A tyrosine lies beside two methionines on the β-sheet surface of translation initiation factor 5A, offering a binder both an aromatic ring and a polar backbone edge. The starting design is a 77-residue minibinder that meets this surface with four strands. All structures and effects described here come from computation, not experiment.

Target sequence: MTGPMPIKDLKPGSYVMVDNEPCKVLSITKSKPGKHGSAKAKVETMGLFDNKKRMIMKPASATVVVPLIEKKKAQVLSTSGDIAQLMDMEDYSTFEAKVPGEMKSSVQPGNEISYWKIGDRILLRE

Starting binder sequence: EEEERRRWRRIRLIVIEEIDEDGKRAFTLIIIIFRRGDGKIRIRIYRNYYDIDENGEKNLVRNEVEEFEVDEEELEQ

Each design mutates the binder and is compared with the reference, the best design up to that point.

## Design 1: positions 10 and 30

Arginine 10 changes to methionine and isoleucine 30 to leucine. Arg10 hydrogen-bonds to the target's Gln75, rests on Met89 and bonds through its backbone to Tyr92; Ile30 lies against the target's Leu77.

For this variant, the predicted strength of binding grows, and it becomes the reference. Met10 keeps the backbone bond and covers both Met89 and Tyr92, while Leu30 only skims Leu77 and its surroundings. The extra nonpolar contact may outweigh the lost hydrogen bonds, Arg10 to Gln75 and binder Tyr46 to target Thr94, though neither mutation is tested alone.

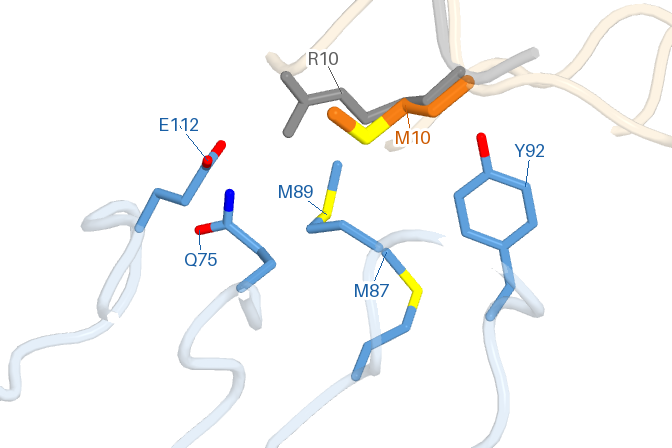
Arginine 10 to methionine, with the old side chain gray, the new one orange, and target Gln75, Met87, Met89, Tyr92 and Glu112 blue. Dashes in these pictures mark polar contacts in a single prediction; the text follows the consensus of the predictions, so the two can differ.

## Design 2: positions 59 and 76

Asparagine 59 changes to glutamine on the fourth strand, and glutamate 76 to asparagine in the second helix. Neither original residue has a lasting contact with the target.

The modelled hold on the target is tighter, so both mutations are kept. The new residues also stay clear of the target, and binder Phe34 loses contact with Met87, leaving the gain unexplained.

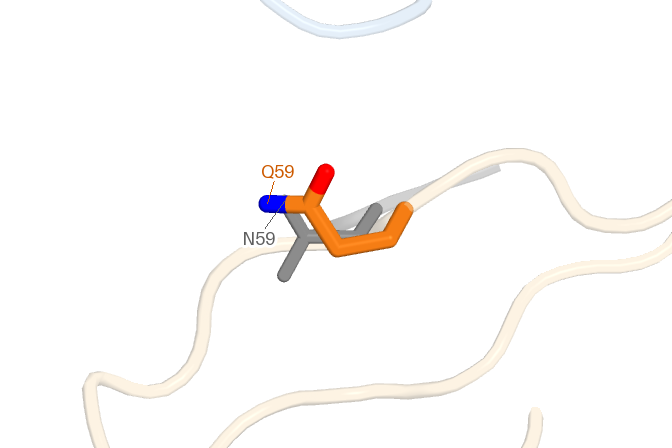
Asparagine 59 to glutamine, with no target residue near enough to draw.

## Design 3: positions 9 and 63

Arginine 9, which grazes the target's Tyr92, changes to phenylalanine. Asparagine 63, hydrogen-bonded to the target's Gln85, changes to aspartate.

With these in place, the binder roughly matches the reference in prediction, and neither is adopted. Phe9 remains peripheral, and Asp63 gives up the hydrogen bond. Phe34 regains Met87, which may compensate.

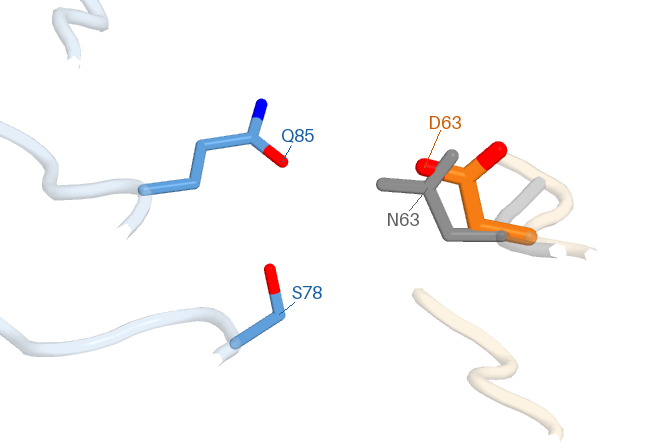
Asparagine 63 to aspartate, beside target Ser78 and Gln85.

## Design 4: position 32

Isoleucine 32, on the second strand and resting against the target's Met87, changes to leucine.

The mutation is predicted to preserve affinity, and the reference stands. Leu32 covers the same methionine, and Phe34 again reaches it. The isomers have equal nonpolar bulk, which seems to matter more than where they branch.

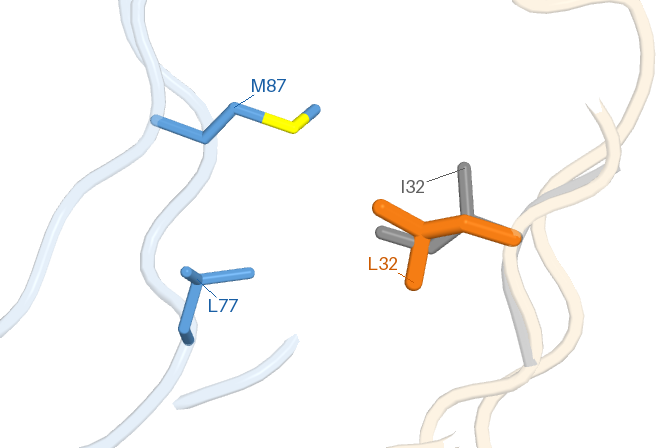
Isoleucine 32 to leucine, beside target Leu77 and Met87.

## Design 5: positions 10 and 13

Methionine 10 changes to alanine and leucine 13 to phenylalanine. Met10 spans the target's Met89 and Tyr92, and Leu13 leans on Gln75.

Given this pair, the binder will likely bind far worse, so both are dropped. Ala10 retains the backbone bond and contact with Tyr92 but loses Met89, while Phe13 reaches Gln75, Met87 and Met89. A ring arriving from position 13 may be a poor substitute for methionine, although the two effects cannot be separated.

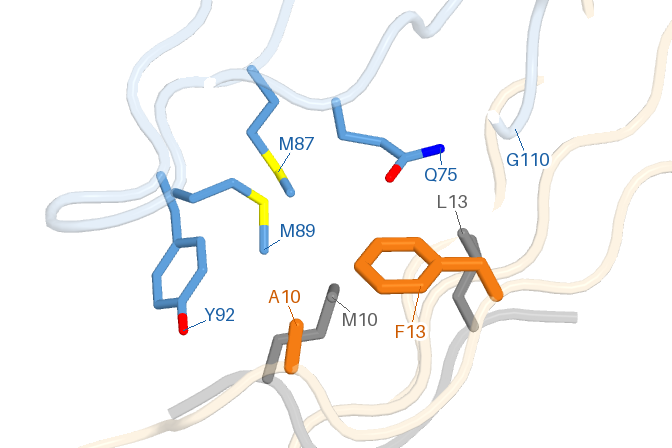
Methionine 10 to alanine and leucine 13 to phenylalanine, among target Gln75, Met87, Met89, Tyr92 and Gly110.

## Design 6: position 10

Methionine 10, lying across the target's Met89 and Tyr92, changes to tyrosine.

For this variant, computed binding strength shrinks sharply, and methionine stays. Tyr10 keeps the same partners and backbone bond, and the binder even adds contacts with Gly110 and Met87, so lost contacts do not explain the result. A rigid ring may fit less comfortably than a slender, flexible chain.

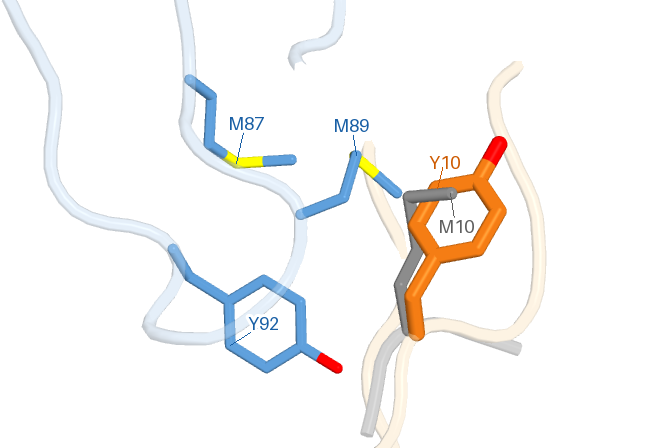
Methionine 10 to tyrosine, beside target Met87, Met89 and Tyr92.

## Design 7: position 13

Leucine 13, in contact with the target's Gln75, changes to asparagine.

The predicted hold is much looser, and the mutation is discarded. Asn13 hydrogen-bonds to Gln75 and the backbone of Gly110. A polar group must shed water to enter an interface, and these bonds probably fail to repay that cost and the loss of leucine's packing.

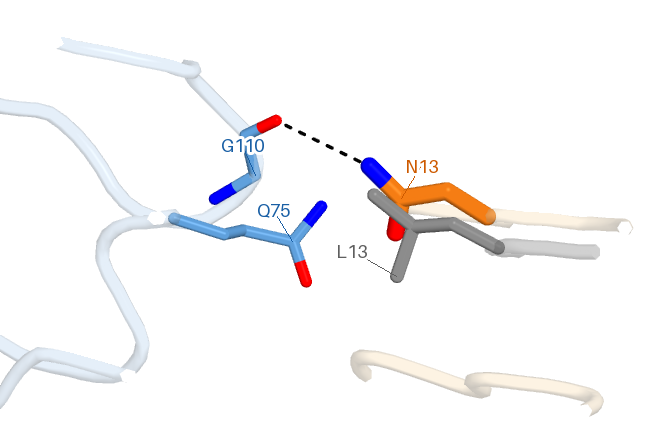
Leucine 13 to asparagine, beside target Gln75 and Gly110.

## Design 8: position 63

Asparagine 63, the hydrogen-bond partner of the target's Gln85, changes to glutamine.

With glutamine in place, the binder outperforms the reference in the model and replaces it. The Gln85 bond survives, binder Lys58 forms a backbone-to-backbone bond with target Gly81, and Phe34 recovers Met87, although Leu60 no longer nestles against Ser80. The extra methylene may let the amide reach its partner while the fourth strand settles into a better position.

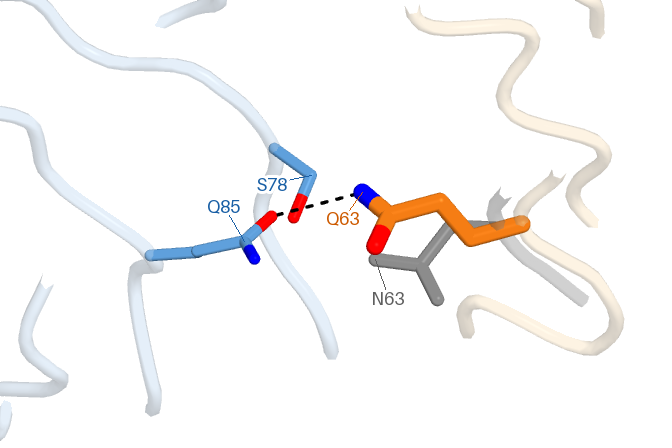
Asparagine 63 to glutamine, beside target Ser78 and Gln85.

## Design 9: position 60

Leucine 60, whose backbone hydrogen-bonds to the target's Ser80, changes to tryptophan.

The mutation is predicted to reduce affinity greatly and is set aside. Trp60 presses against Ser80, but the backbone bond disappears, along with the Lys58 bond to Gly81 and a salt bridge from binder Glu57 to target Lys104. The bulky indole probably displaces this stretch of the strand.

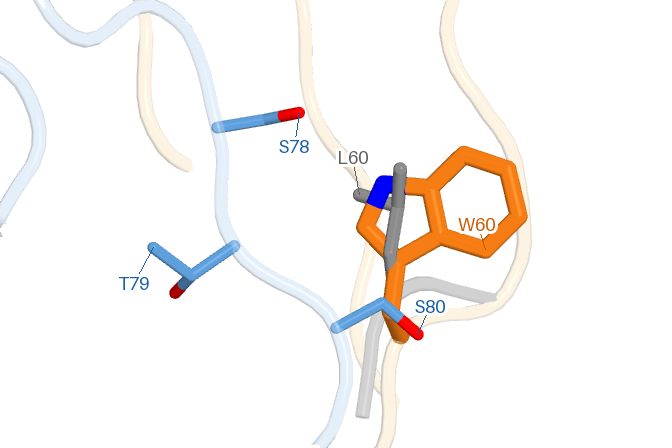
Leucine 60 to tryptophan, beside target Ser78, Thr79 and Ser80.

## Design 10: position 58

Lysine 58, bonded backbone to backbone with the target's Gly81, changes to arginine.

Given arginine, the binder will likely bind no differently, and lysine is retained. Arg58 makes the same bond, as is reasonable for a main-chain interaction when one long, positive side chain replaces another.

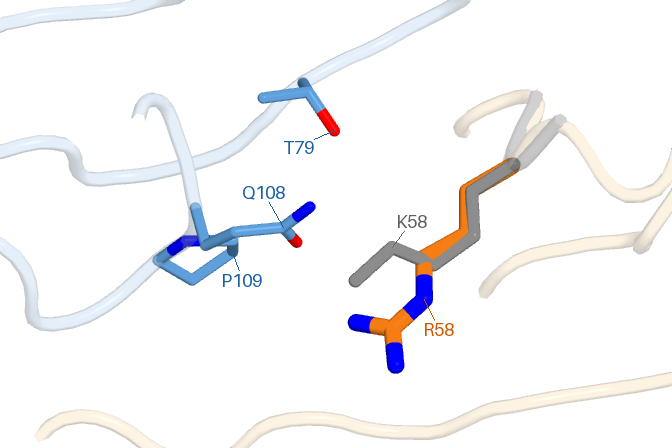
Lysine 58 to arginine, near target Thr79, Gln108 and Pro109.

## Design 11: positions 34 and 60

Phenylalanine 34 changes to valine and leucine 60 to asparagine. Phe34 bridges the target's Met87 and Tyr92, and Leu60 makes the backbone bond to Ser80.

For this variant, predicted binding strength falls steeply, and the reference stands. Asn60 keeps its bond, but Val34 reaches only Tyr92, and Leu13 leaves Gln75. New contacts from binder Arg44 to Tyr92 and Val61 to Ser80 do not compensate. Losing the ring is a plausible cause, though Asn60 may contribute.

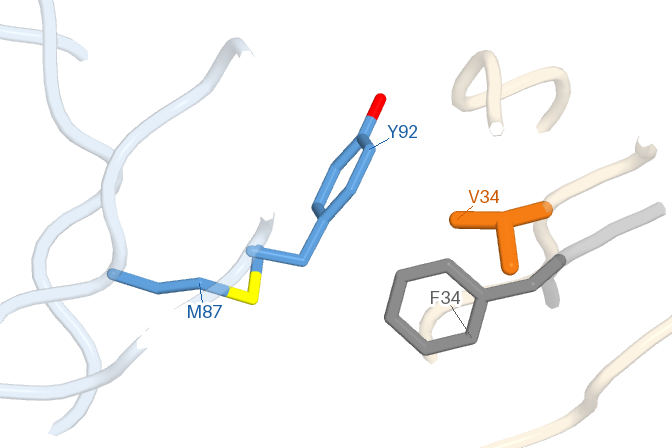
Phenylalanine 34 to valine, beside target Met87 and Tyr92.

## Design 12: position 32

Isoleucine 32, seated against the target's Met87, changes to threonine.

The computed hold is looser, so isoleucine remains. Thr32 hardly reaches the methionine. It is branched like isoleucine but smaller and polar, which suggests, together with the leucine result, that this position needs nonpolar bulk.

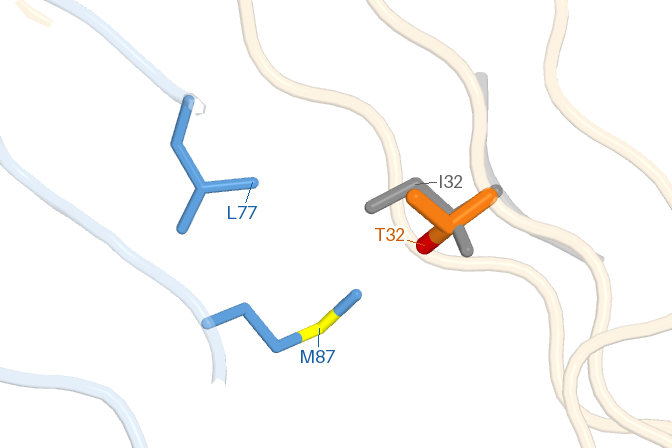
Isoleucine 32 to threonine, beside target Leu77 and Met87.

## Design 13: positions 30 and 48

Leucine 30 changes to valine and asparagine 48 to serine. Both engage the target's Leu77, Leu30 by nonpolar contact and Asn48 by a hydrogen bond to its backbone.

With these in place, the binder is predicted to underperform the reference, and neither is kept. Val30 just brushes Leu77, and Ser48 loses the bond and only skims Ser78. Binder Val15 picks up Pro109, but one or both shortened side chains probably leave Leu77 too loosely held.

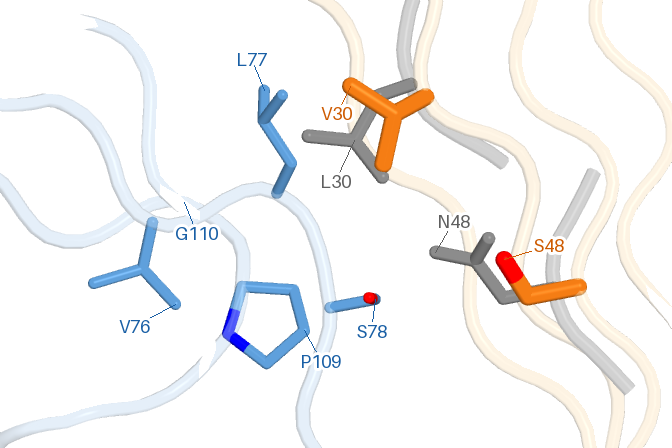
Leucine 30 to valine and asparagine 48 to serine, near target Val76, Leu77, Ser78, Pro109 and Gly110.

## Design 14: position 9

Arginine 9, at the fringe of the target's Tyr92, changes to leucine.

The mutation is predicted to preserve affinity and is not adopted. Leu9 is as marginal a contact as arginine or phenylalanine, so this side chain seems to contribute little.

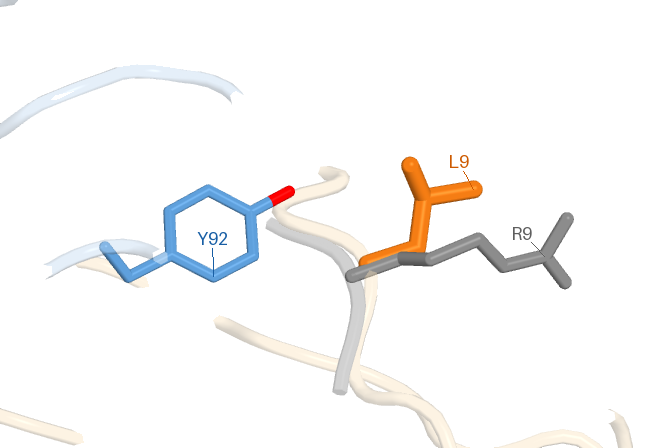
Arginine 9 to leucine, near target Tyr92.

## Design 15: position 32

Isoleucine 32, against the target's Met87, again changes to leucine, now in a binder carrying Gln63.

Given leucine, the binder will likely bind about as well, and the reference is unchanged. Leu32 maintains the Met87 contact, suggesting that the isomers are interchangeable in either background.

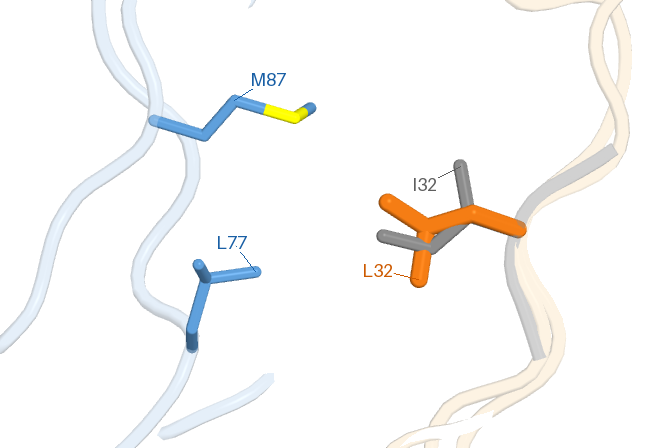
Isoleucine 32 to leucine, with target Leu77 and Met87 alongside.

## Design 16: positions 44 and 50

Arginine 44 changes to tryptophan and tyrosine 50 to phenylalanine. On the target, Arg44 lightly touches Met87 and Tyr92, while Tyr50 skirts Ser78, Thr79 and Pro109.

For this variant, modelled binding strength shrinks, and both mutations are dropped. Trp44 settles on Met87, and Phe50 stays peripheral. Binder Asn48 gains a bond to Ser78 and Leu60 leans on Ser80, but the backbone bonds from Lys58 and Leu60 vanish. A shift of the fourth strand may cost more than the new contacts return.

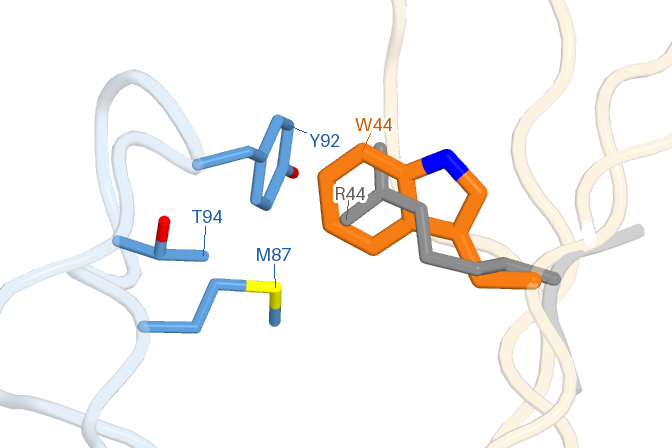
Arginine 44 to tryptophan, beside target Met87, Tyr92 and Thr94.

## Design 17: positions 34 and 50

Phenylalanine 34 changes to tyrosine and tyrosine 50 to serine. Phe34 lies on the target's Met87 and Tyr92, and Tyr50 grazes Ser78, Thr79 and Pro109.

The predicted hold is far looser, and the reference stands. The model cannot place this binder reliably, so its contacts are unknown. A hydroxyl may be unwelcome beside Met87, or losing the ring at position 50 may unsettle the binder.

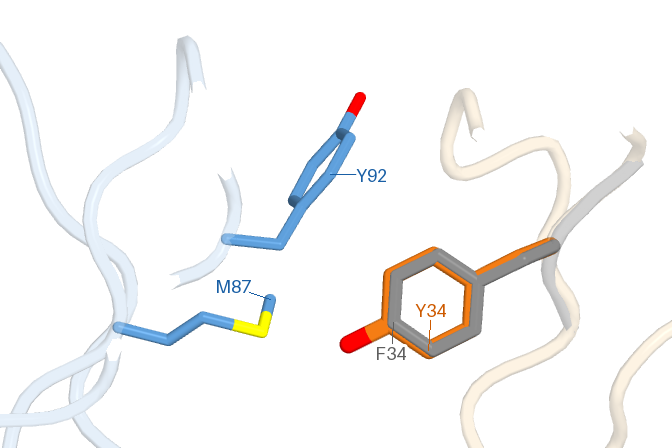
Phenylalanine 34 to tyrosine, with the variant overlaid on the earlier design's pose beside target Met87 and Tyr92.

## What the target asks of a binder

Design 8 is the best overall, carrying Met10, Leu30, Gln59, Gln63 and Asn76. It is predicted to bind far better than the starting design, with a confidently modelled interface.

Final binder sequence: EEEERRRWRMIRLIVIEEIDEDGKRAFTLLIIIFRRGDGKIRIRIYRNYYDIDENGEKQLVRQEVEEFEVDEEELNQ

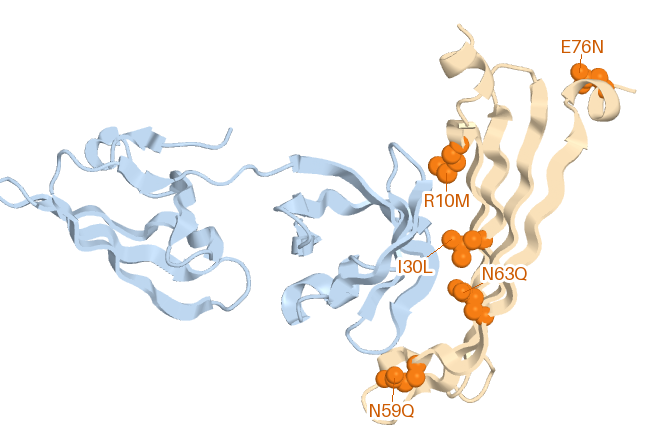
The final complex, with the target pale blue, the binder pale orange, and side chains that differ from the start as orange spheres.

The predictions favor well-fitted nonpolar cover for the target's Met87, Met89 and Tyr92: flexible methionine at binder position 10, isoleucine or leucine at 32, and phenylalanine at 34. Leucine suits position 13, against the target's Gln75 and Gly110. The target's Leu77 is held by binder Leu30 and Tyr46, with Asn48 bonding to its backbone.

Along the fourth strand, the favored arrangement is polar. Binder Glu57 pairs with Lys104, the backbones of Lys58 and Leu60 bond to Gly81 and Ser80, and glutamine at 63 reaches Gln85. Position 9 tolerates varied side chains, and 58 accepts arginine.

The predictions argue against large rings at 10 or 60, asparagine at 13 and threonine at 32. Paired mutations also suggest, less directly, avoiding shorter side chains at 30 and 48 or replacements for Phe34. An added contact is best judged by what it costs in nonpolar packing and backbone hydrogen bonds.